# Designing a nanobody against a MIP18 family-like protein

The target was a MIP18 family-like domain-containing protein, possibly just one domain of it. The site comprised an exposed strand with its neighboring helices and loops.

Target sequence: MAEEIQLIDALKQVIDPELMVNIVDLGLVYDIAQEEEGVVQVQMTLTSPACPAGPQIISQAKMALEGVEDVNEAKIELVMSPPWSPERMTDDARDQLGIF

Starting nanobody (VHH) binder: DVQLVESGGGLVQPGGSLRLSCAASGRTSGILGMGWFRQAPGKAREFVVAINFPGSIDDAVSLEGRFTISRDNAKNTVYLQINSLRPEDTAVYYCASRDLYFRNSVYYPEKYDYWGQGTLVTVSS

This is the structural model for those sequences.
């Protein structure tokens, strides 16, 4: 199985193109599980239900995870509940965006 | 920083039930999972149950479903309902939270970022 840090580092490569912050620091990634045969399951959300970058973000997350050694397939589940809110962002993301 | 405070422990008889509470305060917006662990005298701290941010539950199979976690988001509080109590359930019960949720590592205490002080449950023998 892949190391947890490798999965997190892969997901940090995925940038929300509207905010220019990675999806982990935005707080979009809710749950990660590794299953048998190198399958990784991720539950994540978007900054809004109508986010036009949604398909791009999902595709990039899948590709980034599938680039990790021991990962054969990544399955991204988009979840809308609980909804994302700005409070989910890390301190680093808030500093990048100038939000207090 | 997150502060966790457990309550609700006490002395109960075998076959009884008890509900523990864990109130979270501080910077709780980063929490992606909360769980319960327990530690009997002379034993290692053991995983009981956890709940992720969307509400999915991971529990210890060996506890046979007698332990149920629930959550009140408005109060930033999780609960542990313990049913059909047995003397071997006697332990200090700890609440813990984590800022990243990997289901494969929910049972490892070292993967949790914040811990409460614990609440003692004693089941008379």
């Amino acid at each position: 199985m892949a190391e947890e840090i490798q999965l997190i580092d892969a997901l940090k490569q995925v940038i929300d193109p509207e905010l220019m912050v990675n999806i982990v620091d935005l707080g979009l990634v809710y749950d990660i599980a590794q299953e048998e045969e190198g399958v990784v399951q991720v539950q994540m959300t978007l900054t809004s239900p109508a986010c036009p970058a949604g398909p791009q973000i999902i595709s990039q997350a899948k590709m980034a995870l599938e680039g990790v050694e021991d990962v054969n397939e990544a399955k991204i589940e988009l979840v809308m509940s609980p909804p994302w809110s700005p409070e989910r962002m890390t301190d680093d993301a808030r500093d990048q965006l100038g939000i207090f | 920083d997150v502060q966790l405070v457990e309550s609700g422990g006490g002395l109960v008889q075998p076959g009884g039930s008890l509900r523990l509470s864990c109130a979270a305060s501080g910077r709780t917006s980063g929490i992606l999972g909360m769980g319960w662990f327990r530690q009997a005298p002379g034993k290692a701290r053991e995983f009981v149950v956890a709940i992720n941010f969307p509400g999915s539950i991971d529990d210890a199979v060996s506890l046979e479903g007698r332990f149920t976690i629930s959550r009140d988001n408005a109060k930033n509080t999780v609960y542990l309902q313990i049913n059909s109590l047995r003397p071997e359930d006697t332990a200090v019960y700890y609440c813990a939270s984590r800022d990243l949720y990997f289901r494969n590592s929910v049972y490892y205490p070292e993967k949790y970022d914040y811990w409460g002080q614990g609440t003692l449950v004693t089941v008379s023998s």

Residues are numbered sequentially along each chain, not by an antibody scheme. All structures and outcomes came from comparing computed models of the interface, and none was measured.

At the start, the binder's CDR3 loop paired its backbone with target I32 and reached target E4 and I8 on a helix. CDR1 met the target around E87 and R88, while CDR2 lay against target Y30 and P82.

1. The first candidate carried G30S in CDR1 and F53Y in CDR2. Binder G30 grazed target R88, and F53 rested against target Y30, P82 and R88. The predicted binding outlook was positive, and both mutations were carried forward. The new residues kept the same partners, while binder P54 shifted from target P82 to Q43. These contacts did not explain the gain, and neither mutation could be credited alone.

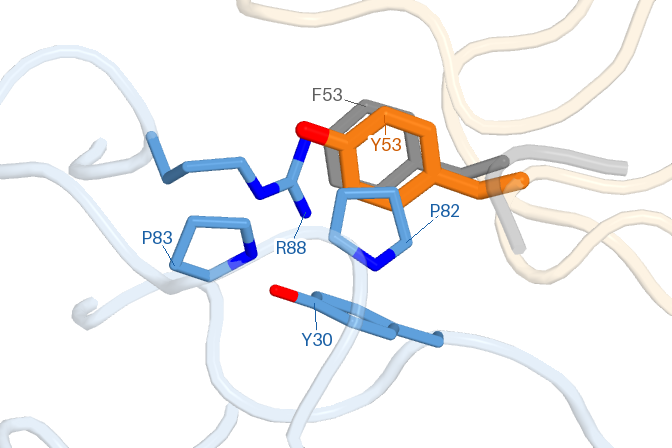
F53Y beside target Y30, P82 and R88, with the old side chain gray, the new one orange and target residues blue. Only one of the repeated predictions is pictured each time, with dashes for its possible hydrogen bonds; the text counts only contacts that most of the models share.

2. D99N, Y107S and K111R altered CDR3, where D99 and Y107 had no lasting target contact and K111 formed a salt bridge with target E4. In the model, this candidate performed far worse than the best design so far. Binder R111 kept the bridge, so the cost may have lain in the loop's internal support.

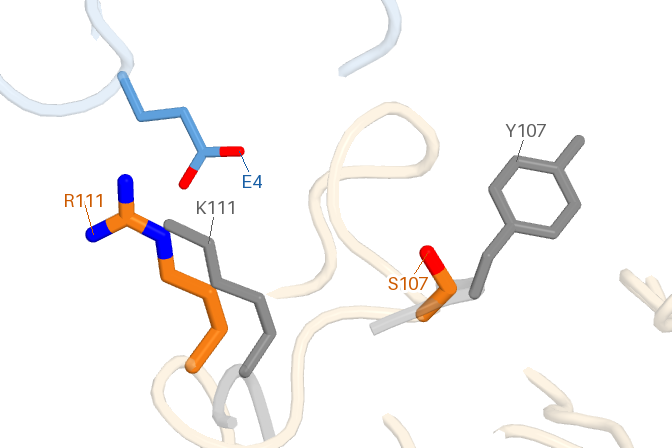
K111R and Y107S, shown with target E4.

3. Next came S30M, L32S and Y101G. Binder S30 brushed target R88, L32 packed against target Y30 and R88, and Y101 lay on target D31 while bonding to the I32 backbone. The set was predicted to impair binding. Binder M30 gained packing and G101 kept the backbone bond, but S32 and G101 gave up side-chain packing, a plausible cost of shrinking them.

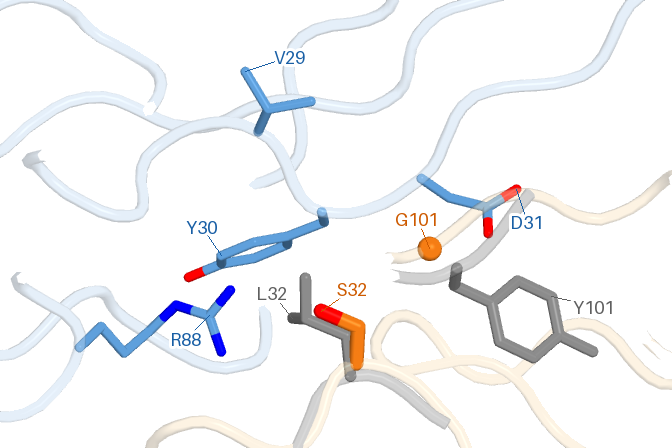
Y101G and L32S near target Y30, D31 and R88.

4. R27S, Y53E and R103I spanned all three loops. Binder R27 formed a salt bridge with target D91, Y53 covered target Y30, P82 and R88, and R103 met target I32 and A33. This form was computed to fare far worse than the best design so far. It could not be placed reliably, so lost charge pairing and aromatic packing were only possible causes.

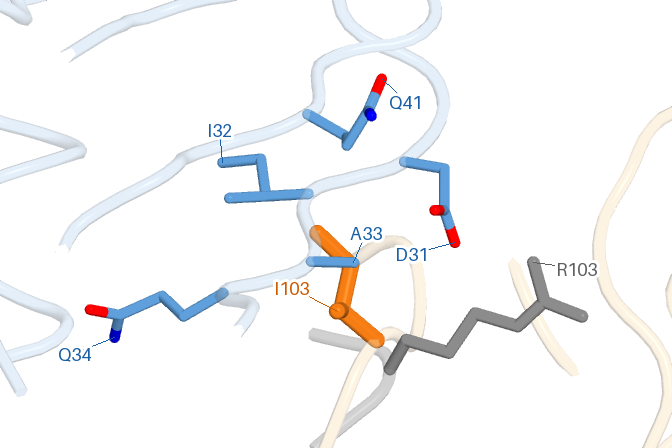
R103I overlaid on the earlier design's pose, near target D31, I32 and A33.

5. L32F, F102H and R103Y were combined. Binder L32 touched target Y30 and R88, F102 nestled among target E4, L7, I8 and I32, and R103 lay over target A33. With these installed, the nanobody was expected to be a much poorer binder. No dependable pose emerged, though polar histidine might suit that largely hydrophobic patch poorly.

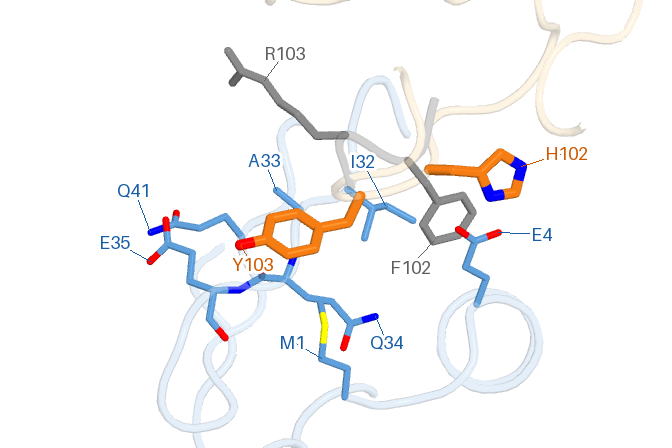
R103Y and F102H overlaid on the earlier pose, with target E4, I32 and A33.

6. L100I and F102G changed CDR3 residues that both touched target I8, with F102 also reaching target L7 and I32. The pair was predicted to strongly disfavor complex formation. The binder's position was uncertain, but glycine has no side chain and would presumably leave the hydrophobic patch uncovered.

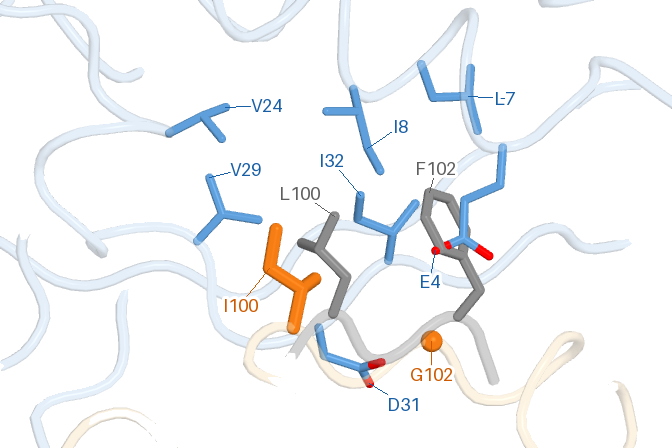
F102G and L100I near target L7, I8 and I32.

7. L100Y, Y101K and F102Y replaced consecutive residues that packed against target I8, D31 and the hydrophobic patch, respectively. The computed binding outlook was strongly negative. The model settled on no clear arrangement. Tyrosine's hydroxyl could be costly to bury among nonpolar side chains, although no mutation was isolated.

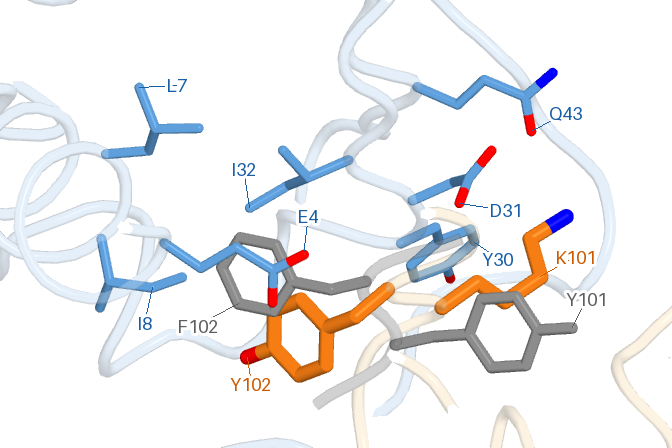
F102Y and Y101K with target I8, D31 and I32.

8. This candidate paired Y101K with K111R. Binder Y101 lay along target D31 and I32, and K111 paired with target E4. It was modelled as far worse than the best design so far. Both positions kept their partners and K101 added a backbone bond to target Y30, while binder S29 lost its bonds to the target E87 and R88 backbone. The contacts did not clearly explain so large a drop.

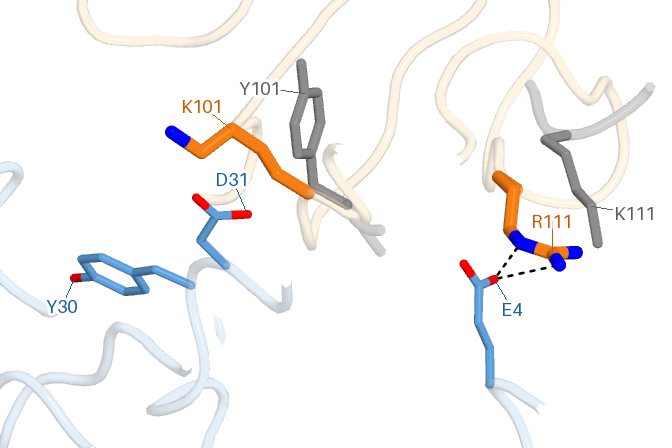
Y101K and K111R beside target E4, Y30 and D31.

9. R27L, S29I and F102Q followed. Binder R27 bonded to target M89 and D91, S29 bonded to target E87 and R88, and F102 covered the hydrophobic patch. The prediction was that binding would suffer greatly. No trustworthy pose remained, perhaps because nonpolar side chains now faced polar partners while a polar amide faced the nonpolar patch.

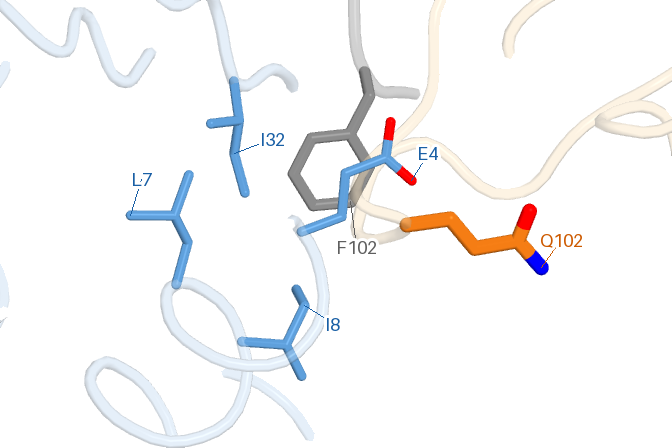
F102Q overlaid on the earlier pose, among target E4, L7, I8 and I32.

10. L32F, N52R and P54L enlarged residues in CDR1 and CDR2. Binder L32 and P54 both touched target Y30, and N52 hydrogen-bonded to target D31 and Q43. This form was predicted to perform far worse than the best design so far. Yet binder F32 reached target G27, and R52 made a salt bridge with target D31. Binder Y101 lost its packing there, suggesting that the added bulk crowded the strand.

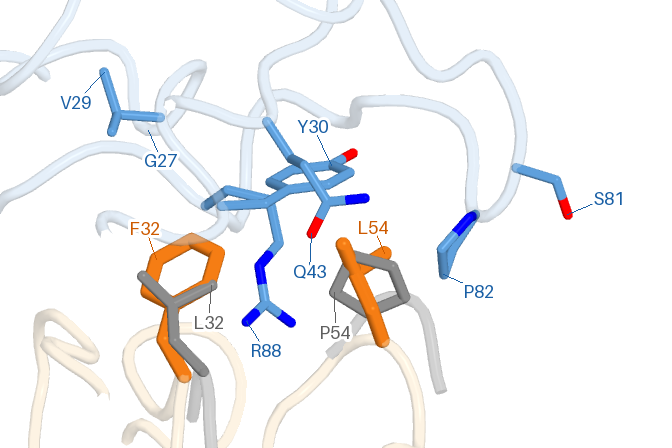
P54L and L32F near target G27, Y30, Q43 and R88.

11. R27H, S30E and F102V were tried together. Binder R27 paired with target D91, S30 skimmed target R88, and F102 filled the hydrophobic patch. With these mutations, the model expected an inferior binder. Binder H27 lost the salt bridge and the shorter V102 no longer reached target L7 or I8. Those losses may have outweighed a new bridge from binder R98 to target E4.

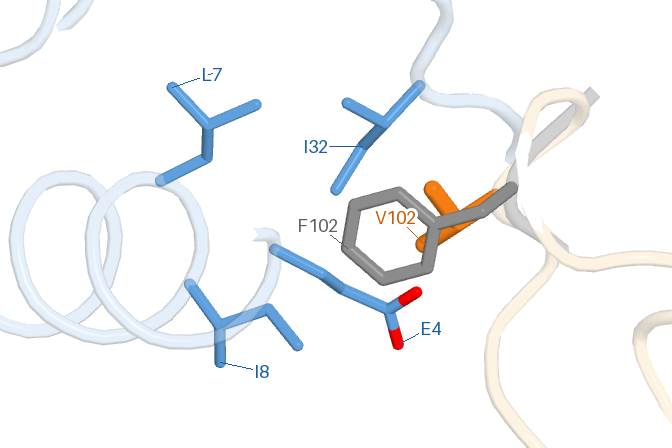
F102V among target E4, L7, I8 and I32.

12. Y53N and N104S affected separate parts of the site. Binder Y53 leaned on target Y30, P82 and R88, while N104 touched target M1 and bonded to the Q34 backbone. In the model, the pair strongly disfavored complex formation. The pose was unresolved, but both smaller side chains may have fallen short of their partners.

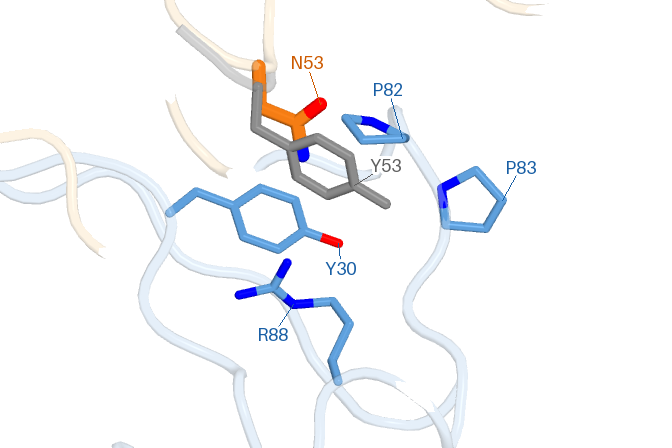
Y53N beside target Y30, P82 and R88.

13. R103M and S105R moved a positive charge along CDR3. Binder R103 lay against target I32 and A33, and S105 hydrogen-bonded to target E4. The predicted outlook was strongly negative. No reliable placement was found. Although arginine can pair with glutamate, it may have been too large for the space serine occupied.

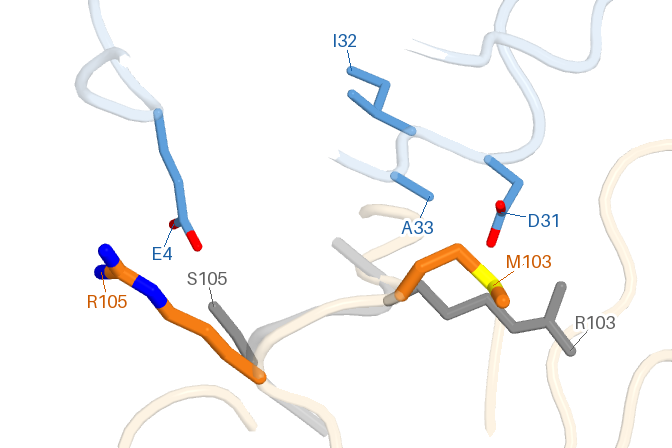
R103M and S105R overlaid on the earlier pose, with target E4, D31 and A33.

14. S30R, S56E and F102M came next. Binder S30 and S56 lightly touched target R88 and Q43, respectively, and F102 occupied the hydrophobic patch. The candidate was computed to be far worse than the best design so far. Binder R30 gained bonds to target E87 and R88, but E56 approached the like-charged target D31, and M102 missed target L7 and I8. Repulsion and thinner packing could both have contributed.

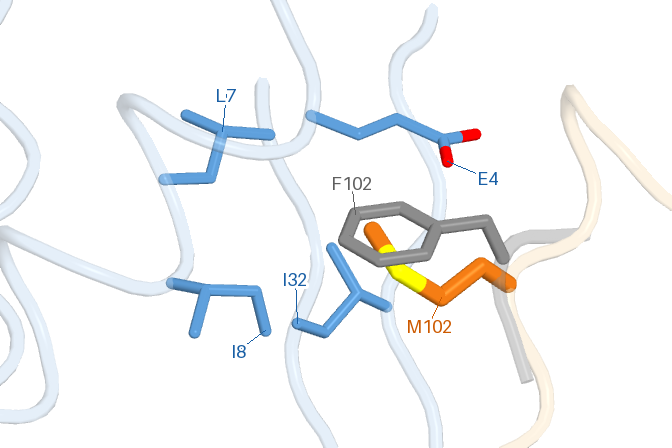
F102M with target E4, L7, I8 and I32.

15. S29D and L32F accompanied the reversion Y53F. Binder S29 bonded to target E87 and R88, while L32 and Y53 shared target Y30 and R88. The combination was predicted to weaken binding. The phenylalanines kept that packing, but binder D29 lost serine's hydrogen bonds and put an acid beside target E87, a likely mismatch.

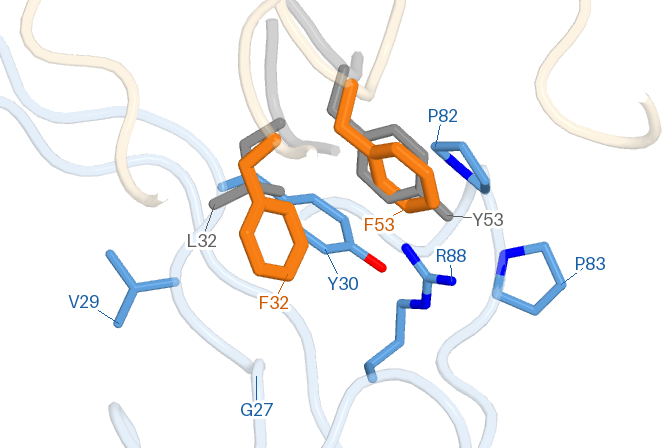
Y53F and L32F near target Y30, P82 and R88.

16. I31M, Y101F and F102G were introduced together. Binder I31 grazed target R88, Y101 followed the target strand, and F102 sat in the hydrophobic patch. The modelled form fell far below the best design so far. As with the earlier glycine at binder position 102, no convincing pose appeared, again suggesting that the ring mattered.

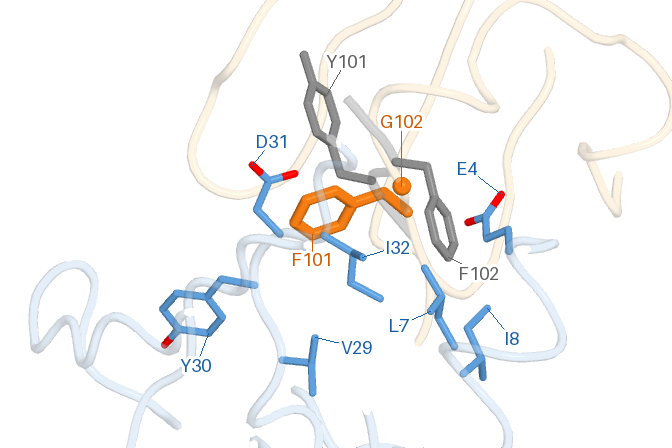
Y101F and F102G with target I8, D31 and I32.

17. F102Y and R103W changed neighbors that touched the hydrophobic patch and target A33, respectively. With both installed, a much weaker binder was predicted. Its placement was unclear. The added hydroxyl or the bulky tryptophan might have disturbed backbone pairing with target I32.

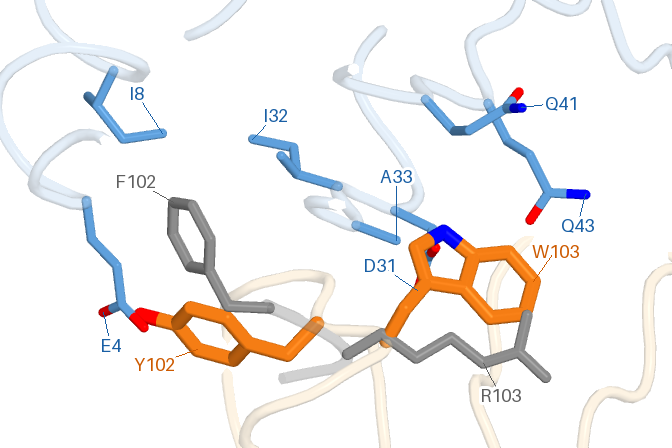
F102Y and R103W overlaid on the earlier pose, near target I8, I32 and A33.

18. R98Y was combined with Y101K and K111R. Binder R98 had no persistent target contact, Y101 met target D31 and I32, and K111 paired with target E4. The set was predicted to favor complex formation, and all three were carried forward. Binder K101 added a backbone bond to target Y30, and R111 kept the salt bridge. Only R98Y distinguished this from candidate 8, so it made the difference in this background. Binder Y98 made no steady target contact and may instead have helped shape CDR3.

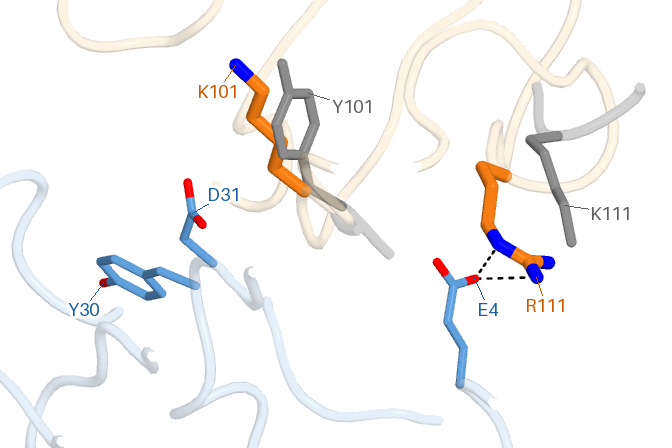
Y101K and K111R with target E4, Y30 and D31.

19. K101H and Y108L were made on that new design. Binder K101 packed against target D31 and paired with the Y30 and I32 backbone, while Y108 had no stable target partner. This candidate was predicted to outperform the best design so far, and both mutations were kept. Binder H101 preserved those contacts and added a hydrogen bond to target D31. That bond plausibly helped, although an indirect effect of L108 could not be excluded.

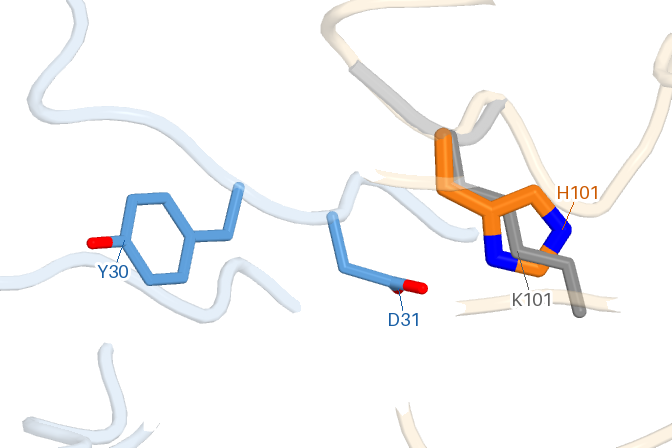
K101H beside target Y30 and D31.

Candidate 19 was the best overall, carrying G30S, F53Y, R98Y, Y101H, Y108L and K111R. It was predicted to bind far better than the starting nanobody, with a confidently modelled interface.

Final sequence: DVQLVESGGGLVQPGGSLRLSCAASGRTSSILGMGWFRQAPGKAREFVVAINYPGSIDDAVSLEGRFTISRDNAKNTVYLQINSLRPEDTAVYYCASYDLHFRNSVYLPERYDYWGQGTLVTVSS

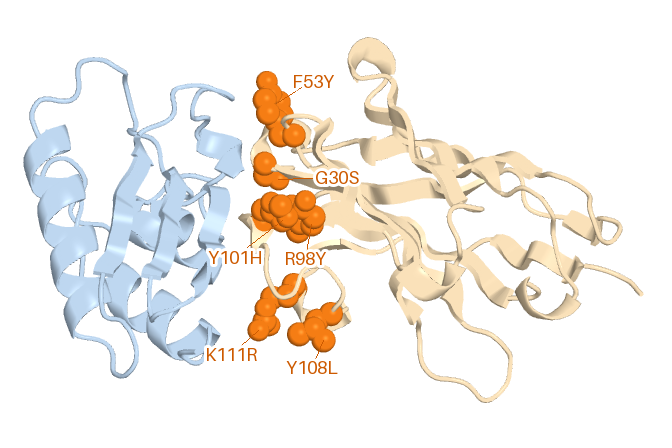
The final complex, with the target pale blue, the binder pale orange and side chains that differ from the start as orange spheres.

The predictions favored a CDR3 that paired its backbone with target Y30 and I32 through binder positions 101 and 103. Nonpolar side chains sat alongside, with binder L100 against target V29 and I32, and F102 against target I8 and I32. The target's acids were met by hydrogen-bond donors and positive charges: binder H101 and R103 at target D31, and binder S105 and R111 at target E4. Binder N104 held the target Q34 backbone, and Y98 apparently helped indirectly.

In the other loops, the models favored small polar serines at binder positions 29 and 30 beside target E87 and R88, leucine at 32 against target Y30, and an aromatic ring at 53 against target P82.

The predictions argued against placing acids near target D31 or E87, stripping away packing side chains, and adding bulk around target Y30. Every candidate that replaced binder L32, F102 or R103 fared worse, although each also carried other mutations, so the case for keeping those residues remained an inference.